Biochemist: How does an antibody grip a surface where acidic side chains sit beside hydrophobic ones and exposed backbone? That is the problem posed by this site on an acyl-CoA thioesterase from Sphingomonadales.

The target sequence is: MPFTTRAQVRFADVDPAGIVFYPRYFEMLNGAVEDWFEQKLGMDFASMHLDHHIGVPTVKLETEFVSPSRLGDRLEITITPQRLGRTSCGISIVFTGEGRERLRAQVVLVCMDLVSHRPVEWPEGVRAAIEAGLVPA

The starting antibody Fv is: VH: QVQLVQSGAEVKKPGASVKVSCKASGYSFIFYVMHWVRQAPGQGLEWMGYIAAGPGVTKYNEKFRGKATMTSDTSASTAYMELSSLRSDDTAVYYCARLTQYKGRESYWGQGTTVTVSS VL: DIVMTQSPSTLSASVGDRVTITCKASQDIDDRLAWYQQKPGKAPKLLISDADTLQSGVPSRFSGSGSGTEFTLTISSLQPDDFATYFCQQYYETPFTFGQGTKLEIK

The two are predicted to dock like this:
């Protein structure tokens, strides 16, 4: 089942015409990934990084900007896991506002040991939760 | 030191239910899944399923779907497995375990809980 | 479901013998195989993971090999403590399944 979280377009997110300056989407995207881990996958980033020394870097990001977002817009950000490897995860992320698609992205995440800086296996609970939400190819 | 301590032996009549507990210590309970494995008298081992306590995700061997219900209490670091509508062929030792699923991972087993179903 | 077939079901051997137990999978499971030792009244003890990785505290006389569909557990020089039942287990996919067991008896 896909995960959905929300962001509101704020003054700091827009150019003088009130249109989202595109790098701000990636800050929202990263926040959504953090929300997904905490709210759906059962392990927040602080616990992973500080208690377990595990990071989740983005190693690939492909983006299509579909339509503009404006100051005050309320965006829904939907994460759908599509692939799960031993140390990696491919996800689809879609931003919608007022029923219209704003941005779509394909993202590859890697589970990394922050001490060795090498890829490591996902925590078992995180892996189980990702598997449960996988969309068949 | 990782420890899995299970509740004591149970004797039940057919049609009853039983709930076995497994208290974990020595590791982050939400980081790992908890498996349940049964061993009928004189028989081999049979995987029943697992629970991931953090996200509340369960996976059942289809043989035990509807027979077994796995739950957990994260604040108590305790996993539970309930067996319903007991029959004599449910007589077995039931283990909780952290099984190896990945390279280099150790396994840890509870001491086992004997459930005997007799009239 | 992946069927794990062990052979032999019972093996009689003497202290000092070299013994081999075989486990066959009904499909390719890569190296996702574990070997367990179990003594009466006790929980299983993991000896080998990933087909060939010896666990900490397990004597070096135990070794594992194989990949795909055929796997072996070898005890190079049997000791009195090694008389037990041995199980293989696949963790390639759920439901995880075990071999039926091999009882290693003193001759």
């Amino acid at each position: 089942m896909p995960f959905t979280t929300r962001a509101q377009v704020r003054f700091a997110d827009v150019d003088p015409a009130g249109i989202v300056f595109y790098p701000r989407y990636f800050e929202m995207l990263n926040g959504a990934v953090e929300d997904w881990f905490e709210q759906k996958l059962g392990m927040d980033f602080a616990s992973m990084h500080l208690d377990h020394h595990i990071g989740v870097p983005t190693v690939k990001l492909e983006t299509e900007f579909v339509s503009p977002s404006r100051l005050g817009d309320r965006l829904e950000i939907t994460i759908t896991p599509q692939r799960l490897g031993r140390t990696s995860c491919g996800i689809s992320i879609v931003f919608t506002g007022e029923g219209r698609e704003r941005l779509r992205a394909q993202v590859v995440l890697v589970c990394m040991d922050l001490v060795s800086h090498r890829p490591v296996e996902w925590p078992e609970g995180v892996r189980a939760a990702i598997e449960a939400g996988l969309v068949p190819a | 030191q990782v420890q899995l301590v299970q509740s004591g032996a149970e004797v039940k009549k057919p049609g009853a239910s039983v709930k076995v507990s497994c208290k974990a210590s020595g590791y982050s309970f939400i980081f790992y899944v908890m498996h349940w494995v049964r061993q009928a008298p004189g028989q081999g081992l049979e995987w029943m399923g697992y629970i991931a306590a953090g996200p509340g995700v369960t996976k059942y061997n289809e043989k035990f779907r509807g027979k077994a219900t796995m739950t957990s209490d994260t604040s108590a670091s305790t996993a539970y497995m309930e067996l319903s509508s007991l029959r004599s062929d449910d007589t077995a030792v039931y283990y909780c375990a952290r099984l190896t699923q990945y390279k280099g991972r150790e396994s840890y087993w509870g001491q086992g809980t004997t459930v005997t179903v007799s009239s | 479901d992946i069927v794990m077939t062990q052979s032999p079901s019972t093996l009689s051997a003497s202290v000092g013998d070299r013994v081999t137990i075989t486990c066959k999978a009904s499909q390719d499971i890569d190296d996702r195989l574990a070997w367990y030792q179990q003594k009466p009244g006790k929980a299983p003890k993991l000896l080998i993971s990933d087909a060939d990785t010896l666990q900490s505290g397990v004597p070096s006389r135990f070794s594992g090999s194989g990949s795909g569909t055929e796997f072996t557990l070898t005890i190079s020089s049997l000791q009195p403590d090694d008389f037990a039942t041995y199980f293989c287990q696949q963790y390639y996919e759920t439901p995880f399944t075990f071999g039926q067991g091999t009882k290693l008896e003193i001759k």

Structural biologist: The structures are all computed, and each change in binding reflects how a prediction model rates that variant's interface, so nothing here is measured. Numbering is sequential along each chain. I mark antibody residues with their chain, and unmarked residues belong to the target.

At the start, the contacts come from VH rather than VL. CDR-H1 meets Met43, His52, Ile54 and the stretch from Pro123 to Gly125. CDR-H2 lies against Leu41 and the helix bearing Ala128 and Ala129, while CDR-H3 reaches Glu121 and Arg127.

Biochemist: The first trial is VH P55S. How does it fare?

Structural biologist: It comes out ahead in the prediction and becomes the template, the design on which further substitutions are made. In CDR-H2, VH Pro55 rests against Leu41, Gly42 and Ala129, whereas serine keeps only Leu41. The contacts alone don't explain the gain. Perhaps a small residue without proline's backbone constraint lets the loop settle more comfortably.

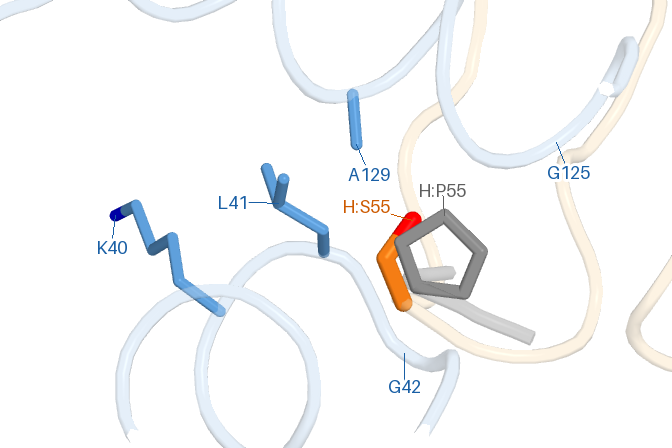
VH P55S is shown with the old side chain in gray, the new one in orange, and target residues including Leu41, Gly42 and Ala129 in blue. The close-ups each come from a single predicted structure, whose polar contacts are dashed; a bond that most other predictions lack is treated as absent in the text.

Biochemist: What about VH A53P together with VH S55P?

Structural biologist: The pair comes out behind in the prediction. VH position 53 makes no lasting target contact as either residue. VH Pro55 regains Ala129, but the backbone hydrogen bond between VH Phe31 and Gly125 disappears. A stiffer CDR-H2 may shift the neighbouring loop, though the effects of the prolines aren't separated here.

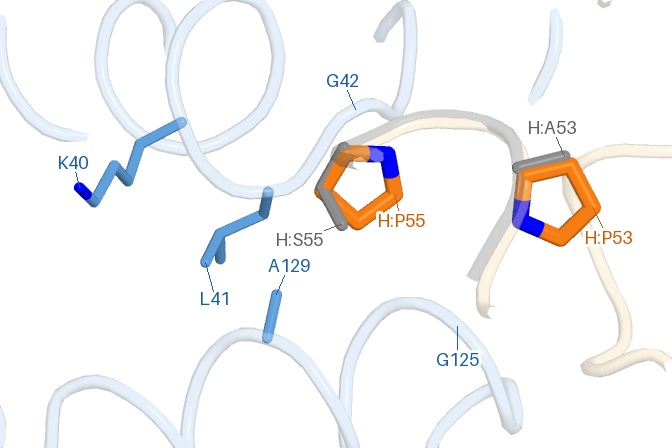
VH A53P and S55P appear with target Leu41, Gly42, Gly125 and Ala129.

Biochemist: And VH F31W, in CDR-H1?

Structural biologist: It comes out about level, so the template keeps phenylalanine. Both rings nestle against Met43, His52, Ile54 and Pro123. Tryptophan adds a backbone hydrogen bond to Glu124, but phenylalanine makes that bond in the starting design too. This largely hydrophobic patch seems to accept a bigger ring without rewarding it.

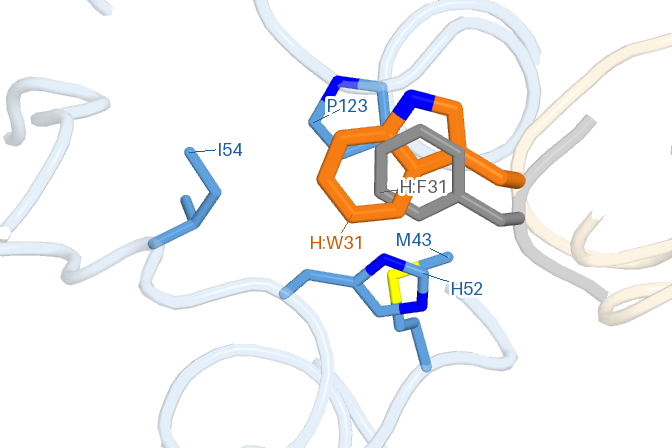
VH F31W is drawn among target Met43, His52, Ile54 and Pro123.

Biochemist: How do VH S55T and VH Q101G do together?

Structural biologist: They come out far behind in the prediction. In the template, VH Ser55 touches Leu41 and VH Gln101 grazes Glu124. The variant cannot be placed reliably on the target, so there are no new contacts to read. Threonine's branch might crowd CDR-H2, or glycine might loosen CDR-H3.

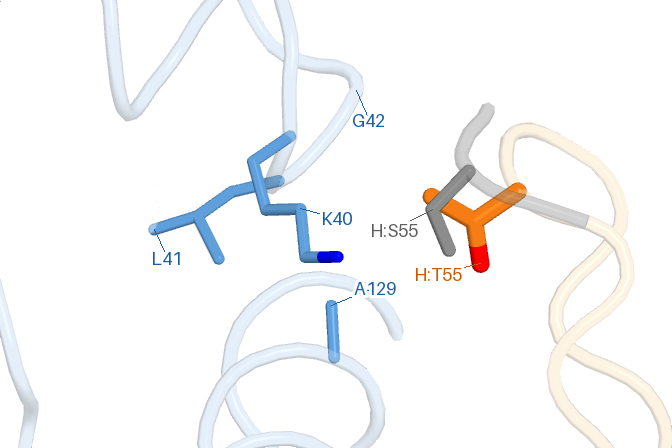
VH S55T is shown near target Lys40, Leu41, Gly42 and Ala129.

Biochemist: What happens with VH A52Y?

Structural biologist: The prediction puts it behind the template. VH Ala52 only brushes Gly125 and Ala128. Tyrosine hydrogen-bonds to the Leu41 backbone and lies against Gly125, Val126 and Ala129. Meanwhile, VH Ile30 loses Met43, VH Phe31 loses its backbone bond to Gly125, and VH Tyr32 loses Glu124. I infer that the bulky ring makes its own contacts at the cost of levering CDR-H1 away.

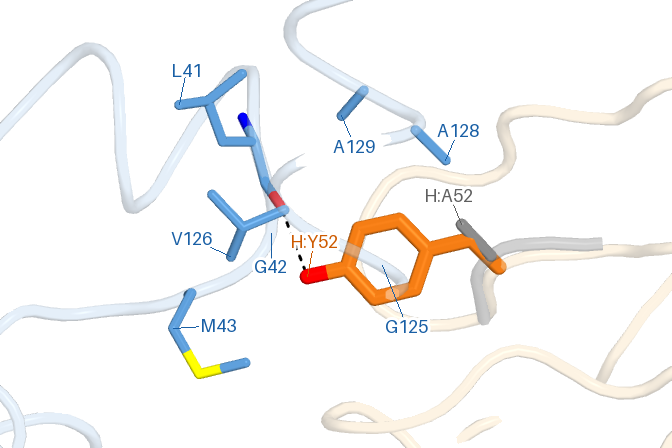
VH A52Y appears with target Leu41, Gly125, Val126, Ala128 and Ala129.

Biochemist: Suppose the substitutions are VH S28N and VH S55N.

Structural biologist: That variant comes out far behind. VH Asn28 hydrogen-bonds to His52, which serine only skims, and VH Asn55 keeps Leu41 while bonding to its backbone and that of Gly125. Elsewhere, VH Val57 loses Ala132. These contacts don't readily explain so large a drop, but they show that added hydrogen bonds need not improve predicted binding.

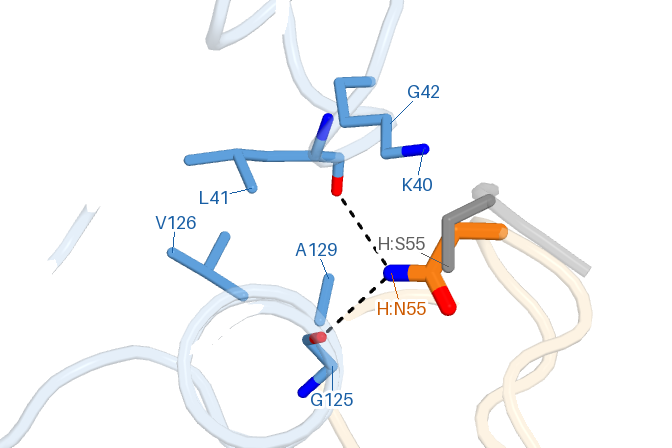
VH S55N is drawn beside target Leu41, Gly125, Val126 and Ala129.

Biochemist: What does VH S55L do on its own?

Structural biologist: It falls far behind in the prediction. Serine's contact with Leu41 gives way to a complex too uncertain to interpret. Leucine might look a natural partner for another leucine, but this result, alongside the threonine and asparagine variants, suggests that there is little room here.

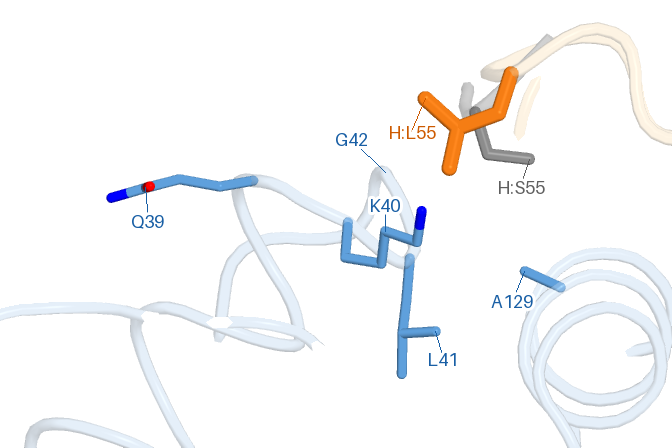
VH S55L is shown with target Gln39, Lys40, Leu41, Gly42 and Ala129.

Biochemist: And VH F31W combined with VH S55A?

Structural biologist: The combination comes out roughly even, and the template stands. VH Trp31 covers the same patch as phenylalanine, and VH Ala55 touches Leu41 as serine does. Since tryptophan alone makes little difference, small size probably matters more than the hydroxyl at VH position 55.

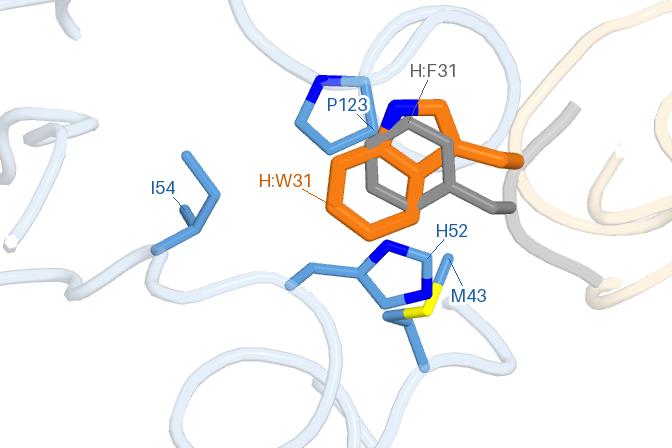
VH F31W appears against target Met43, His52, Ile54 and Pro123.

Biochemist: Where does VH I30T with VH Y32H land?

Structural biologist: Behind the template in the prediction. VH Ile30 leans on Met43, whereas threonine scarcely reaches it or Gly42. VH Tyr32 lies against Glu124, whereas histidine just grazes Gly125. Beyond those positions, VH Phe31 loses Ile54, and Glu124 loses both its hydrogen bond from the VH Val33 backbone and its contact with VH Tyr102. The smaller, more polar pair may seat CDR-H1 less snugly, though neither can be blamed alone.

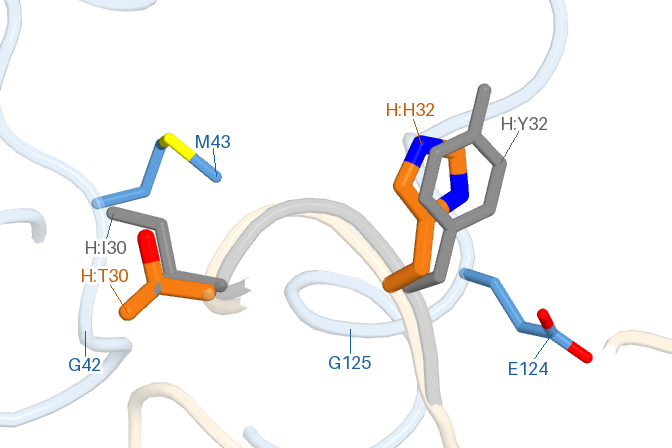
VH I30T and Y32H are drawn with target Gly42, Met43, Glu124 and Gly125.

Biochemist: How about VH Y32K?

Structural biologist: Lysine comes out behind. It makes only glancing contact with Glu124 and Gly125, with no salt bridge, and VH Tyr102 loses Glu124 as well. A broad ring apparently supports that glutamate better than a flexible chain does, even one of opposite charge.

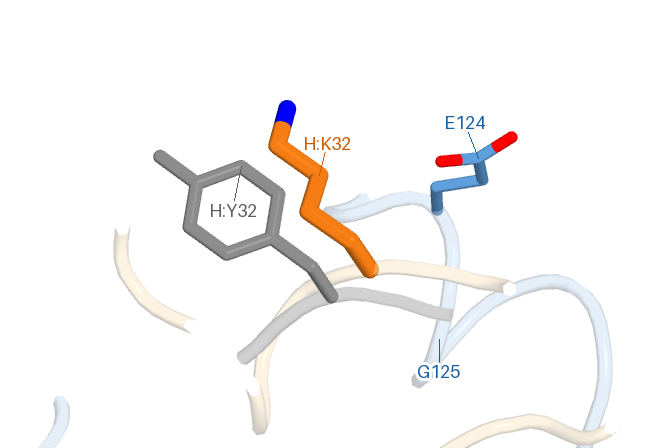
VH Y32K is shown beside target Glu124 and Gly125.

Biochemist: What comes of VH F31M plus VH Y32R?

Structural biologist: In the prediction, this pair also comes out behind. VH Met31 retains Met43, His52 and Pro123 but lacks phenylalanine's contact with Ile54. VH Arg32 stays against Glu124 and adds a salt bridge. That charge pairing evidently doesn't make up for replacing the rings, although I can't say which replacement costs more.

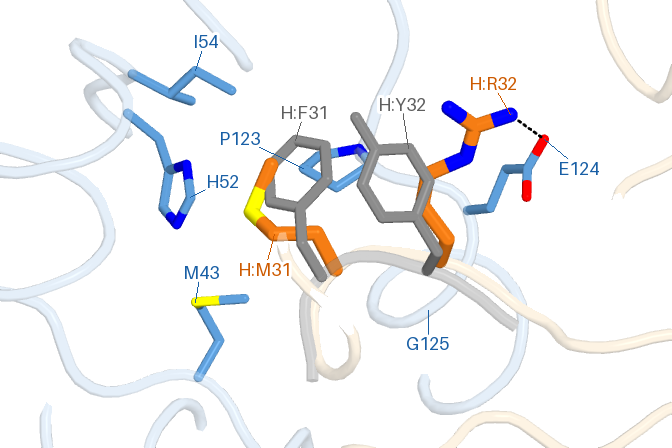
VH F31M and Y32R appear with target Met43, His52, Ile54, Pro123 and Glu124.

Biochemist: What is the outcome for VH Y50V?

Structural biologist: It comes out far behind in the prediction. VH Tyr50, in CDR-H2, sits against Ala128, and with valine no dependable arrangement of the complex emerges. Alanine projects very little from its helix, so a long, flat side chain may be needed to reach it. The tyrosine could also support the antibody's own loops.

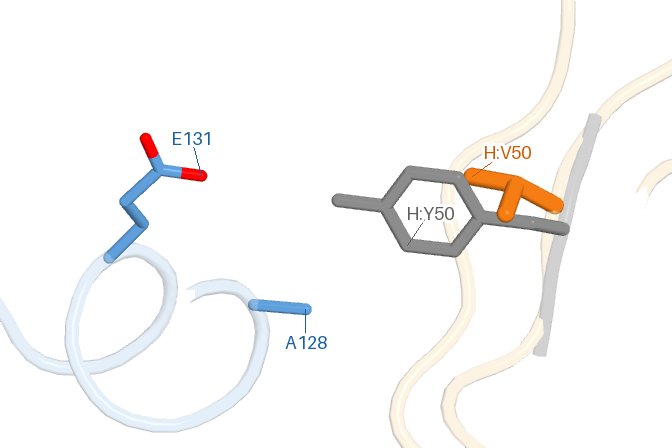
VH Y50V is drawn near target Ala128 and Glu131.

Biochemist: And VH S28D together with VH Y102Q?

Structural biologist: They come out far ahead in the prediction, and both enter the template. Where serine hardly meets His52, VH Asp28 presses against it and forms a hydrogen bond, a natural pairing of carboxylate and imidazole. In CDR-H3, VH Gln102 keeps tyrosine's contact with Glu121 but gives up Glu124, and its neutral amide may suit those acidic surroundings. VH Ala52 also settles onto Gly125. Neither substitution appears alone, so the credit belongs to the pair.

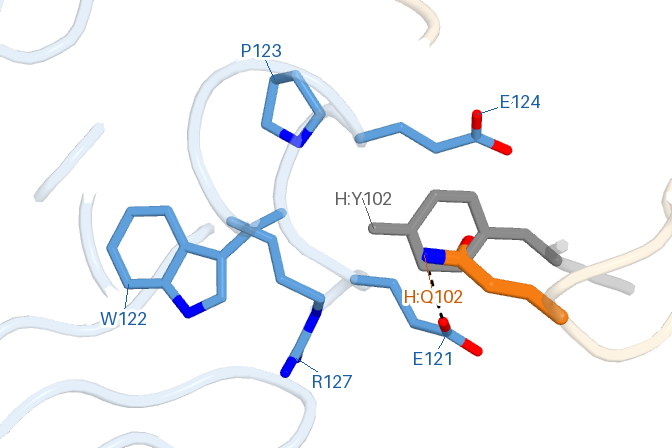
VH Y102Q is shown with target Glu121, Trp122, Pro123, Glu124 and Arg127.

Biochemist: From that template, how does VH Q102D fare?

Structural biologist: It comes out behind, so glutamine stays. Aspartate still touches Glu121, but it brings a negative charge close to both Glu121 and Glu124. Repulsion is the likely cause.

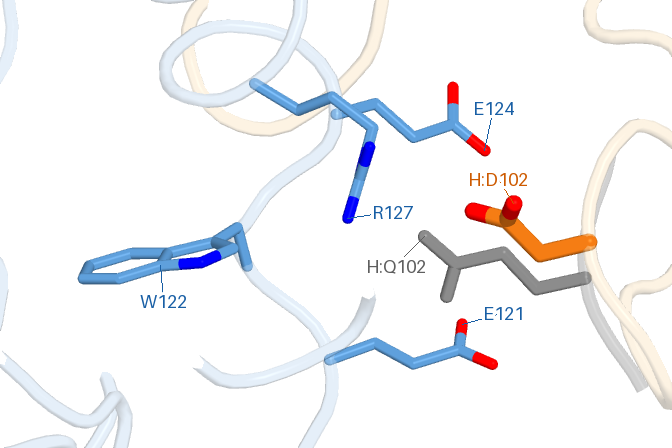
VH Q102D appears beside target Glu121, Trp122, Glu124 and Arg127.

Biochemist: What about VH S55P by itself?

Structural biologist: Proline comes out behind serine in the prediction. It reaches Gly42, Gly125 and Ala129 in addition to Leu41, while VH Ala52 loses Gly125. This agrees with the first trial: proline touches more of the target, but may hold the loop in a less suitable shape.

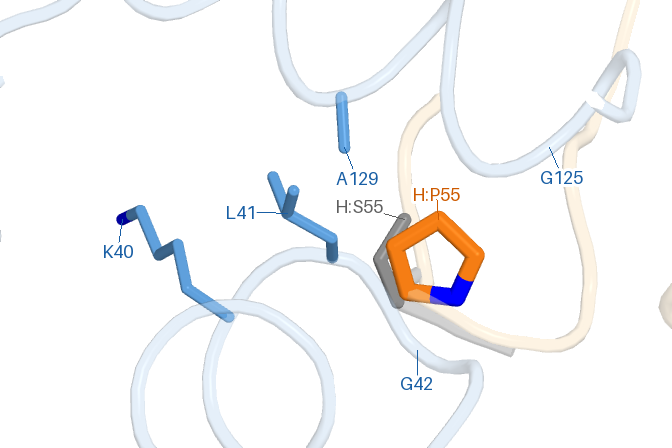
VH S55P is drawn with target Leu41, Gly42, Gly125 and Ala129.

Biochemist: And VH Y32F?

Structural biologist: The prediction has it about level, and the template retains tyrosine. Either ring lies against Glu124, so the hydroxyl seems dispensable. Given the histidine, lysine and arginine variants, the useful feature is probably the six-membered aromatic ring.

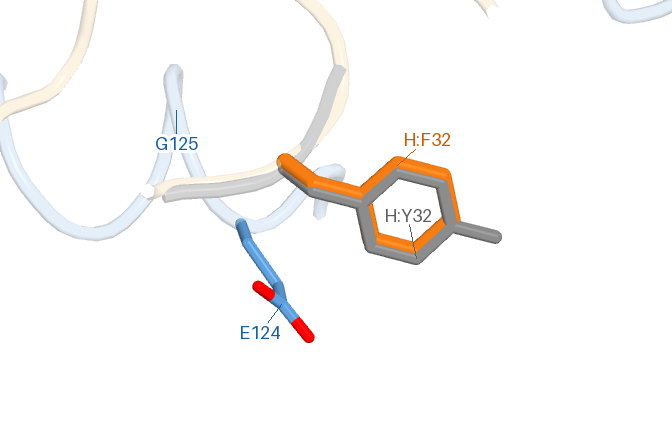
VH Y32F is shown next to target Glu124 and Gly125.

Biochemist: Which design is the best overall?

Structural biologist: The one carrying VH S28D, P55S and Y102Q, with VL unchanged. It comes out far ahead of the start in the prediction, and its interface is modelled with confidence.

Its sequence is: VH: QVQLVQSGAEVKKPGASVKVSCKASGYDFIFYVMHWVRQAPGQGLEWMGYIAAGSGVTKYNEKFRGKATMTSDTSASTAYMELSSLRSDDTAVYYCARLTQQKGRESYWGQGTTVTVSS VL: DIVMTQSPSTLSASVGDRVTITCKASQDIDDRLAWYQQKPGKAPKLLISDADTLQSGVPSRFSGSGSGTEFTLTISSLQPDDFATYFCQQYYETPFTFGQGTKLEIK

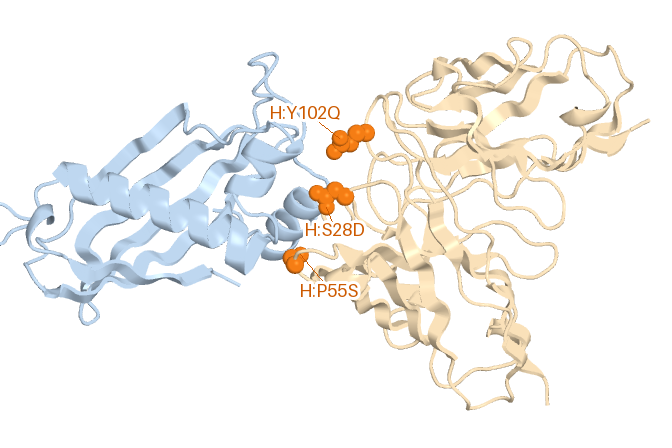
The whole final complex shows the target in pale blue and the binder in pale orange, with side chains that differ from the start as orange spheres.

Biochemist: So what does this target want from a binder?

Structural biologist: The predictions favor a closely seated CDR-H1. That means an aromatic side chain at VH 31 against Met43, His52, Ile54 and Pro123, tyrosine or phenylalanine at VH 32 against Glu124, and backbone hydrogen bonds from this loop to Glu124 and Gly125. Hydrophobic VH Ile30 on Met43 looks worth keeping, though it is never changed alone.

In CDR-H2, they favor tyrosine at VH 50 over Ala128 and small residues nearby: alanine at VH 52, and serine or probably alanine at VH 55. They also favor, as a pair, VH Asp28 at His52 and neutral VH Gln102 at Glu121.

They disfavor bulk at VH 52 or 55, proline at VH 55, trading the rings at VH 32 and 50 for lysine and valine respectively, and negative charge at VH 102. An added hydrogen bond or salt bridge is no assurance of better predicted binding when the surrounding fit suffers.